# Fitting an antibody to a charged helical face of ribosomal protein L15

How does a binder grip a surface whose side chains are mostly at ease in water? This site on ribosomal protein L15 (RP-L18e, RPL18) from Nitrososphaerota mixes arginines, lysines and glutamates with a few nonpolar residues. Covering a charge strips away its water, and the binder must offer something in return.

Target sequence: MTFNDYQIESIKRVARKTHAKVWTNIVKKLEHDHEINVGNLSRVTKTGDVIAVPGKVLGAGVIEHSITIGAVSFSETAKVKIKNAGGTVMLIEKLVETNPDGKGVKIFVG

Starting antibody Fv: VH: QVQLQQSGPRLVRPSQTLSLTCAISGDSITRPLDEWSWIRQSPSRGLEWLGRTDYSSKWKNEYAVSVKSRITVNPDTSRNQFTLQLNSVTPEDTALYYCARERISILGESSWYWGQGTLVTVSS VL: QSALTQPASVSGSPGQSITISCTGTSSDIGSVKYVTWYQQHPDKAPKVLLYYNDQRESGVSSRFSGSKSGNTASLTISGLQAEDQADYHCSSYTEDDILVFGGGTKLTVL

The predicted pose of the binder on its target:
Amino acid sequence: MTFNDYQIESIKRVARKTHAKVWTNIVKKLEHDHEINVGNLSRVTKTGDVIAVPGKVLGAGVIEHSITIGAVSFSETAKVKIKNAGGTVMLIEKLVETNPDGKGVKIFVG
Amino acid sequence: QVQLQQSGPRLVRPSQTLSLTCAISGDSITRPLDEWSWIRQSPSRGLEWLGRTDYSSKWKNEYAVSVKSRITVNPDTSRNQFTLQLNSVTPEDTALYYCARERISILGESSWYWGQGTLVTVSS
Amino acid sequence: QSALTQPASVSGSPGQSITISCTGTSSDIGSVKYVTWYQQHPDKAPKVLLYYNDQRESGVSSRFSGSKSGNTASLTISGLQAEDQADYHCSSYTEDDILVFGGGTKLTVL
């Protein structure tokens, strides 16, 4: 799923309402394309982390701990690997709706 | 499904305080990304947003400039309701008053739900 | 006066298409603001037709469509029917997240 103008503006409104720097930063990073592999995510995350990726998550590498992750898109391989490690995948707009104040959310871009 | 039920007096004297209550059922007043507003409608001014309250990590209020010096919107979590207080009313405050919920949704859910409306007359 | 300008009235015959405009300053509509359109029948609360300029509320006929160009948003009703006779309102948010309404438009079906 790709972002369109009204989705970006909805995230901006959430960021202004909650003063969440995380979502403000996500909006800025969405101006550019980003990719990160699950292996890289594995090296920089811990079990239970809540992760926002303003880009595509790719399937190269291994992840063996659970994370909750919202991203613009996922390769099928990435979804399978994250879920098999006990994690949860979602689109970044869902992560914003469930974490509007951004507390505890970490941003990774690759 | 959310329901908004309004109550309060329909006649208020000039210089008094207009007080209305909006009771919420079906959802919590603290639900993330829901905003709880008071809006009024008169023949001369049409629809006029007065103010809102909403909760994220704390309660926040925003008020229309035209009424900011006279208005208070108070949430009450224990009763799952919110109130409008408008001080020092004049006949120009005569209007049909609505409470309403706006849901900020990125996923395209319905954004607005309105109470039934309360016609308030300000007159001697 | 209203921050958004709408014509006071419009009229059309059954089967025709009509357009209602909603014009503001550049700070009200002409940047990244969203316009919401409402239909209001006598003695009823306004009902949302469109949100985010052109997104149809669930259950709203495809005869209702919206657009925005520059500082003007438009609601178009095609295939006009007698039941479309109502008041129509627009709203938008300012940069300070203050909600403003247009003055309203009475649609008469001839």

Heavy- and light-chain residues carry the prefixes H: and L:, target residues carry none, and numbering is sequential along each chain. All structures and binding outcomes here are computed predictions, not measurements. Each step mutates the template, meaning the best design so far.

## The heavy-chain loops

Q: H:Ile104, in CDR-H3, rests against the target's Arg13. What does H:Ile104Gln do?

A: Computed binding goes down, and the template stays. The variant has no reliable placement on the target. Plausibly, a polar amide suits the hydrocarbon stem of arginine less well than isoleucine does.

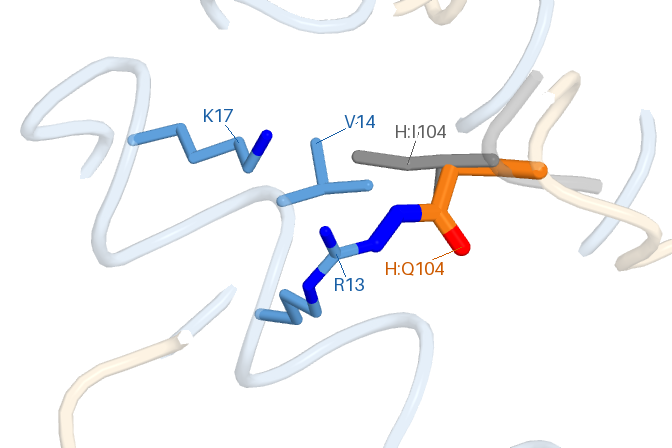
H:Ile104Gln, with the old side chain gray, the new one orange, and the target's Arg13, Val14 and Lys17 blue. Here and below, any dashes link polar atoms that lie close in one sampled model; the text counts only contacts that most of the models share.

Q: H:Asp34, in CDR-H1, only grazes Lys17. How does H:Asp34Asn fare?

A: It is predicted to be neutral and is not kept. The asparagine makes no lasting contact. Salt bridges appear elsewhere while some packing disappears, so this charge seems dispensable.

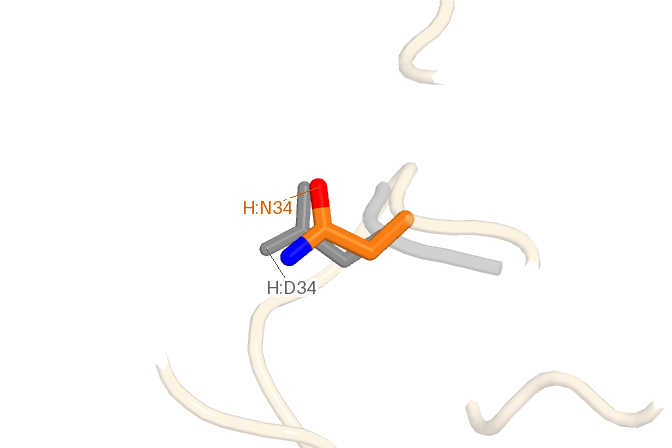
H:Asp34Asn, with no target residue near enough to draw.

Q: H:Ser56, in CDR-H2, lies against Thr18. What follows from H:Ser56Arg?

A: The mutation is predicted to be damaging and is dropped. No dependable bound arrangement emerges. A long cation may be crowded here, or repelled by nearby Lys17.

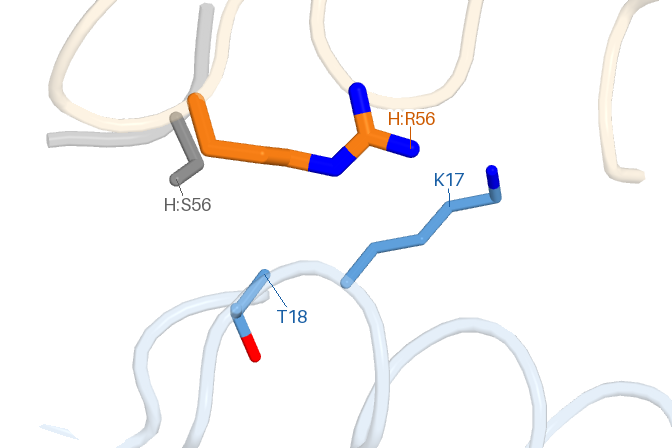
H:Ser56Arg beside Lys17 and Thr18.

Q: H:Pro32 touches Pro100, and H:Leu33 touches Val14, Glu97 and Pro100. H:Asp54 forms a salt bridge with Lys17, while L:Tyr34 meets Tyr6 and Glu9. What about H:Pro32Ile/H:Leu33Pro/H:Asp54Glu/L:Tyr34Glu?

A: The set is predicted to be deleterious, leaving the template unchanged. Its placement is uncertain. Lost leucine packing or a new acid near Glu9 could contribute, but the effects cannot be separated.

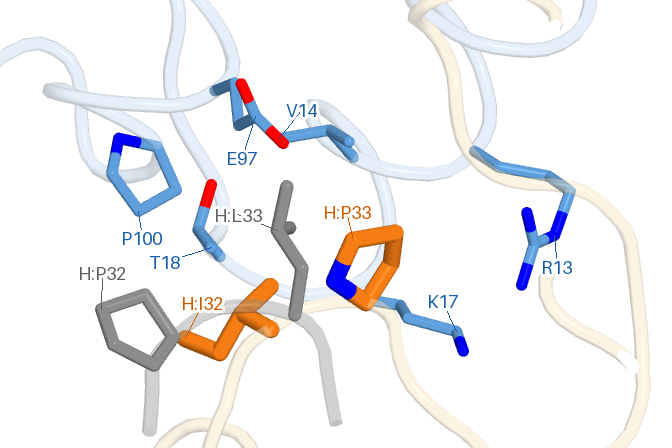
H:Leu33Pro and H:Pro32Ile near Val14, Glu97 and Pro100.

Q: H:Ser57, in CDR-H2, has no consistent target partner. Does H:Ser57Gly matter?

A: Computed binding is about level, and the template is retained. Glycine also makes no stable contact, suggesting that this side chain contributes little.

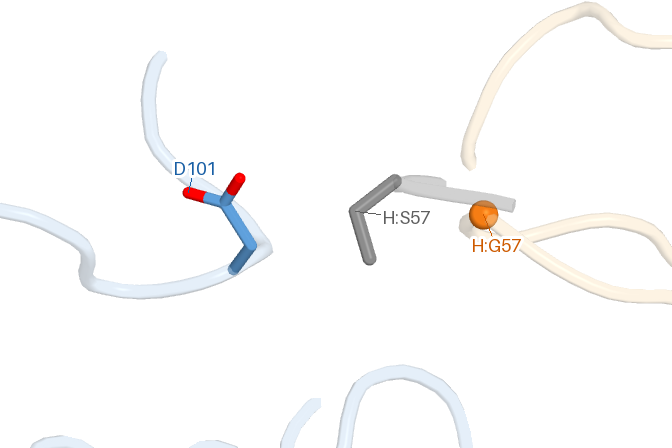
H:Ser57Gly with the target's Asp101.

## Around Glu9, Arg13 and Arg16

Q: L:Asp97, in CDR-L3, forms a salt bridge with Arg16. What happens with L:Asp97Tyr?

A: It is predicted to be advantageous and enters the template. Tyrosine packs against Arg13 and Arg16, and the neighbouring L:Asp96 gains a backbone hydrogen bond to Arg16. A ring of suitable size lying along arginines may be worth more than an exposed ion pair, which competes with water.

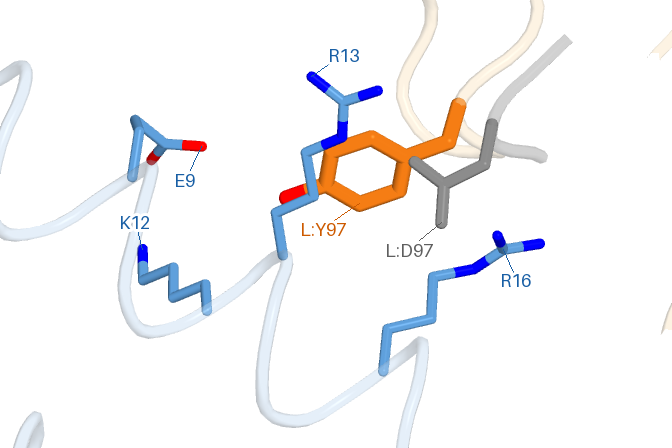
L:Asp97Tyr with Glu9, Lys12, Arg13 and Arg16.

Q: H:Ile29 and H:Ser57 lack regular contacts, H:Ser105 brushes Ser10 and Glu97, and L:Lys33 pairs with Glu9. How does H:Ile29Leu/H:Ser57Gly/H:Ser105Pro/L:Lys33Asp compare?

A: Computed binding goes up, and all four mutations are carried forward. H:Pro105 lightly touches Tyr6, Ser10 and Arg13. H:Ile104 gains packing on Ser10 and Val14, and L:Tyr34 on Arg13, although H:Ile106 loses contacts with Gln7 and Glu97. Proline may stiffen CDR-H3 in a useful shape, but no single mutation can be credited. L:Asp33 puts a like charge near Glu9, which does not explain the gain.

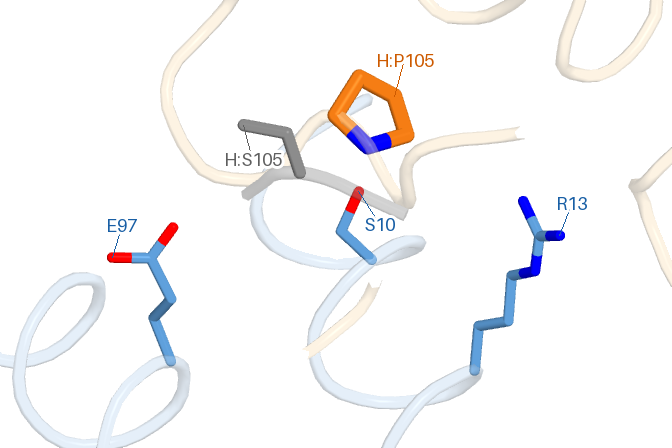
H:Ser105Pro near Ser10, Arg13 and Glu97.

Q: H:Ile106 nestles among Ser10, Ile11, Glu93 and Val96, and L:Val32 touches Arg16. L:Tyr34 and L:Tyr97 both pack and hydrogen-bond with Arg13, the latter now also reaching Lys17. What does H:Ile106Val/L:Val32Tyr/L:Tyr34Phe/L:Tyr97Asp do?

A: It is predicted to be strongly damaging and is discarded. H:Val106 misses Ile11 and Val96, and L:Asp97 merely skims Arg16. L:Tyr32 still touches Arg16, while L:Phe34 meets Glu9 and Arg13. Reduced packing at H:106 and L:97 is a likely cause, though this step isolates neither.

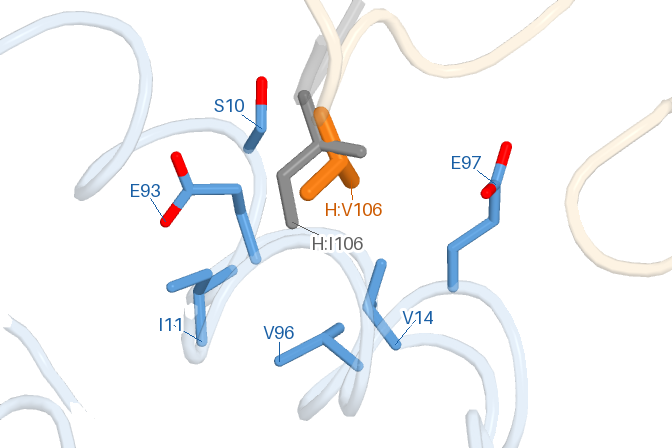
H:Ile106Val among Ser10, Ile11, Glu93 and Val96.

Q: L:Tyr34, in CDR-L1, lies on Arg13 and hydrogen-bonds to its backbone. What is the effect of L:Tyr34Arg?

A: Computed binding goes down, so the mutation is left out. The arginine forms a salt bridge with Glu9, but the binder shifts. Despite new backbone hydrogen bonds to Lys17, H:Glu35 loses its bridge to that residue and H:Leu33 leaves Val14. The new ion pair apparently fails to repay these losses.

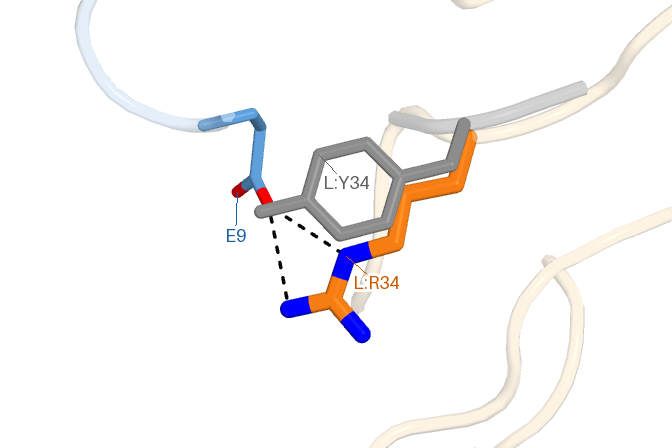
L:Tyr34Arg beside Glu9, with the old binder overlaid on the new pose.

Q: Starting from the same tyrosine contacts with Arg13, what is the effect of L:Tyr34Phe?

A: This mutation is predicted to be beneficial and joins the template. The ring stays on Arg13 without the hydrogen bond, and framework residue L:Tyr51 gains packing on Tyr6. The ring seems to be the useful part, and the hydroxyl may cost more to bury than its bond returns.

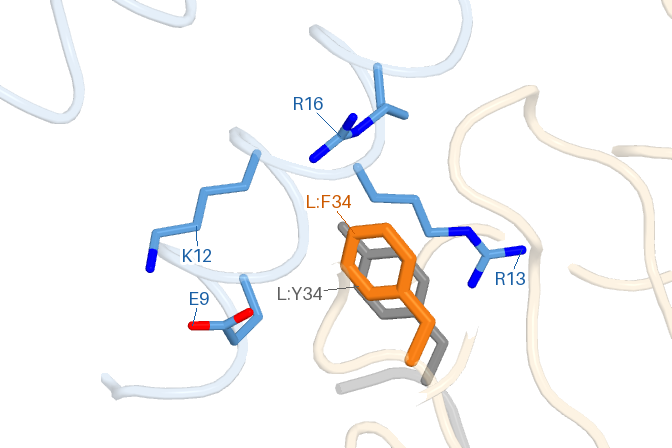
L:Tyr34Phe with Glu9, Lys12, Arg13 and Arg16.

Q: L:Tyr97 hydrogen-bonds to Arg13 and packs against both Arg13 and Lys17. How does L:Tyr97Trp fare?

A: Computed binding goes down sharply, and tyrosine stays. Tryptophan keeps only the Arg13 packing. Other contacts rearrange, with H:Arg31 losing a salt bridge to Glu97. Aromatic character alone seems insufficient here: tyrosine's size and hydroxyl probably matter.

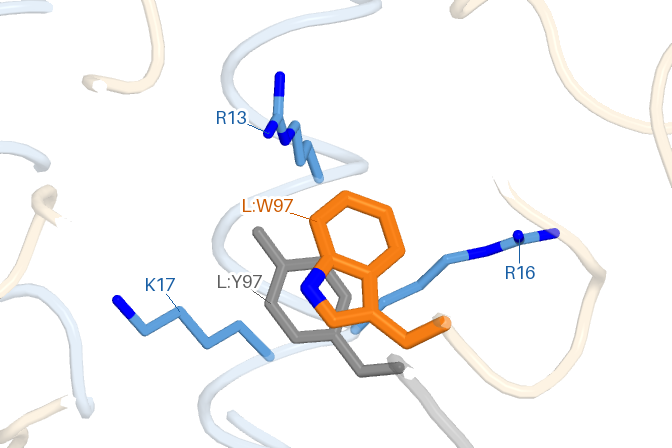
L:Tyr97Trp near Arg13, Arg16 and Lys17.

## The Tyr6 edge and the patch between the helices

Q: H:Asp54 pairs with Lys17, and H:Ile106 contacts Gln7, Ser10, Ile11, Glu93 and Val96. L:Tyr52, in CDR-L2, spans Tyr6, Glu9, Ser10 and Arg13, hydrogen-bonding to Ser10, while L:Tyr97 holds Arg13 and Lys17. What comes of H:Asp54Gly/H:Ile106Leu/L:Tyr52Phe/L:Tyr97Arg?

A: The combination is predicted to be severely deleterious and is not adopted. The complex is too uncertain to assign contacts. Removing an acid and adding a cation beside basic target residues may hurt, though any of the four could contribute.

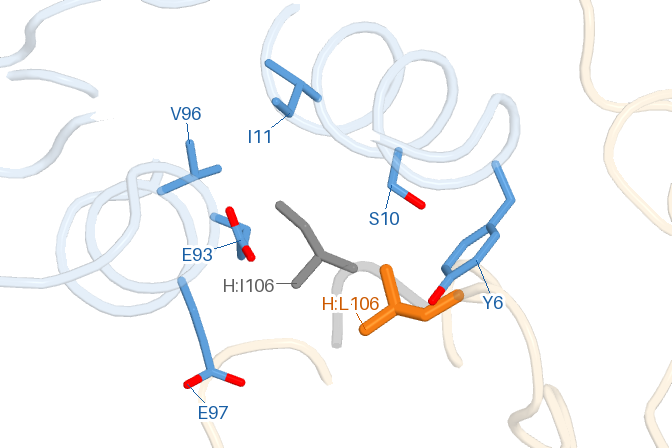
H:Ile106Leu overlaid on the template's pose, near Ser10, Ile11, Glu93 and Val96.

Q: H:Pro32 now rests on Glu97, H:Gly108 grazes Tyr6, L:Phe34 covers Arg13, and L:Tyr52 runs along the helix from Tyr6 to Arg13. What about H:Pro32Ile/H:Gly108Lys/L:Phe34Ile/L:Tyr52Ile?

A: Computed binding goes down steeply, and the template stands. H:Ile32 reaches Lys17 and Pro100, and H:Lys108 lies on Tyr6. However, L:Ile34 touches only Glu9, L:Ile52 only Tyr6, and H:Glu35 loses its Lys17 bridge. Taking two rings away from Arg13 is a reasonable but unisolated explanation.

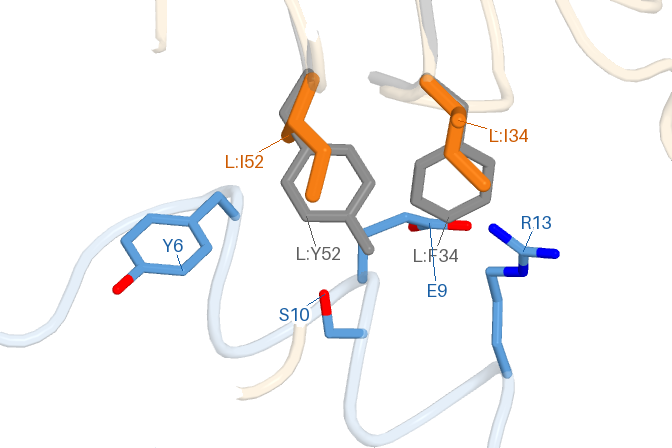
L:Tyr52Ile and L:Phe34Ile with Tyr6, Glu9, Ser10 and Arg13, the old binder overlaid on the new pose.

Q: H:Ile106 packs against Ser10, Ile11, Glu93 and Val96, with a backbone hydrogen bond to Gln7. What does H:Ile106Val do alone?

A: It is predicted to be damaging, so isoleucine remains. Of those partners, valine retains only Glu93. One carbon shorter, it seems unable to span both helices.

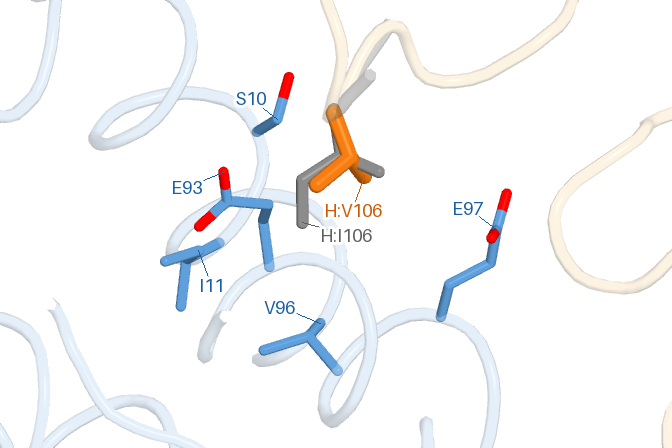
H:Ile106Val with Ser10, Ile11, Glu93, Val96 and Glu97.

## The neighbours of Arg13 and Lys17

Q: H:Asp54 bridges to Lys17, H:Pro105 sits on Tyr6, L:Val32 meets Arg16, and L:Tyr97 engages Arg13 and Lys17. How does H:Asp54Tyr/H:Pro105Arg/L:Val32Tyr/L:Tyr97Asp compare?

A: The set is predicted to be highly deleterious and is set aside. With no trustworthy placement, contacts cannot explain the result. Three bulkier side chains and the loss of L:Tyr97 are all possible causes.

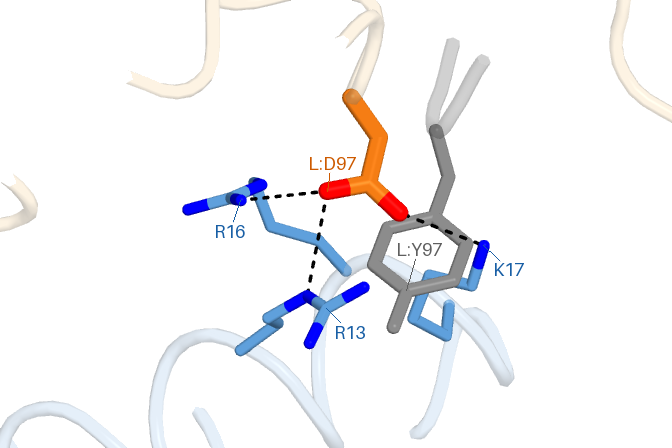
L:Tyr97Asp near Arg13, Arg16 and Lys17.

Q: H:Glu102, in CDR-H3, forms a salt bridge with Arg13. What follows from H:Glu102Gly?

A: Computed binding goes down a long way, and glutamate is kept. The variant finds no well-defined position. The acid probably balances the charge of an enclosed Arg13, and glycine may also loosen the loop.

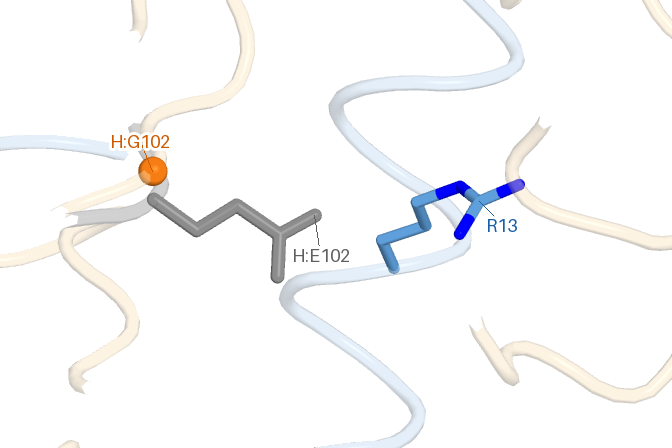
H:Glu102Gly beside Arg13.

Q: L:Tyr97 lies across Arg13 and Lys17 and hydrogen-bonds to the former. What does L:Tyr97Asp do alone?

A: The reversal is predicted to be very damaging and is rejected. Aspartate forms a salt bridge with Arg13, but the ring's packing is gone, and L:Tyr52 also loses Arg13. Again, a well-fitted ring appears to outweigh an opposite charge at this position.

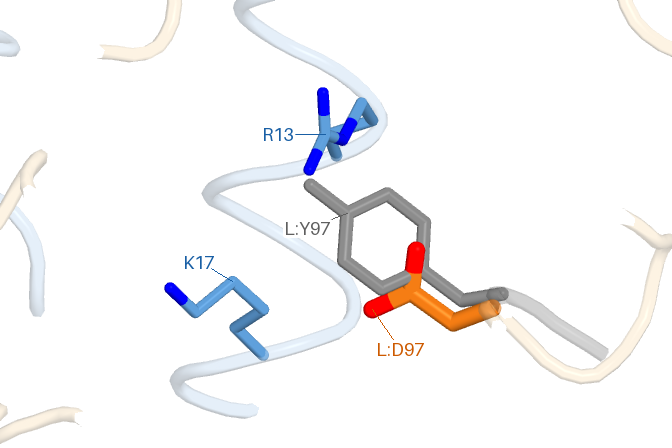
L:Tyr97Asp with Arg13 and Lys17, the old binder overlaid on the new pose.

## The whole interface

The best design carries H:Ile29Leu/H:Ser57Gly/H:Ser105Pro/L:Lys33Asp/L:Tyr34Phe/L:Asp97Tyr. Its predicted binding is far better than that of the starting antibody, and its interface is modelled with confidence.

Final sequence: VH: QVQLQQSGPRLVRPSQTLSLTCAISGDSLTRPLDEWSWIRQSPSRGLEWLGRTDYSGKWKNEYAVSVKSRITVNPDTSRNQFTLQLNSVTPEDTALYYCARERIPILGESSWYWGQGTLVTVSS VL: QSALTQPASVSGSPGQSITISCTGTSSDIGSVDFVTWYQQHPDKAPKVLLYYNDQRESGVSSRFSGSKSGNTASLTISGLQAEDQADYHCSSYTEDYILVFGGGTKLTVL

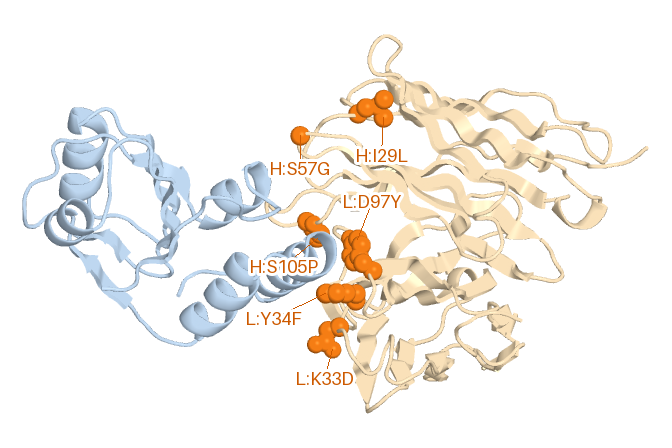
The final complex, with the target pale blue, the binder pale orange and the mutated side chains as orange spheres.

The predictions favor surrounding Arg13 with both acids and close packing. H:Glu102 supplies a key charge, H:Ile104 a nonpolar surface, and L:Phe34 and L:Tyr97 their rings. The choice of ring matters: phenylalanine is preferred to tyrosine at L:34, and tyrosine to tryptophan at L:97. Between the helices, H:106 does better with the full reach of isoleucine toward Ile11 and Val96.

H:Glu35 and H:Asp54 pair with Lys17, H:Leu33 covers Val14, and L:Tyr52 and L:Tyr93 add rings around Arg13, although none is tested alone. H:Pro105 is likewise supported only as part of a group.

The predictions argue against shortening H:Ile106, putting glutamine at H:104, removing the H:102 side chain, or placing arginine at H:56 or L:34. Even on this highly charged face, they favor keeping a fitted aromatic ring over trading it for another salt bridge.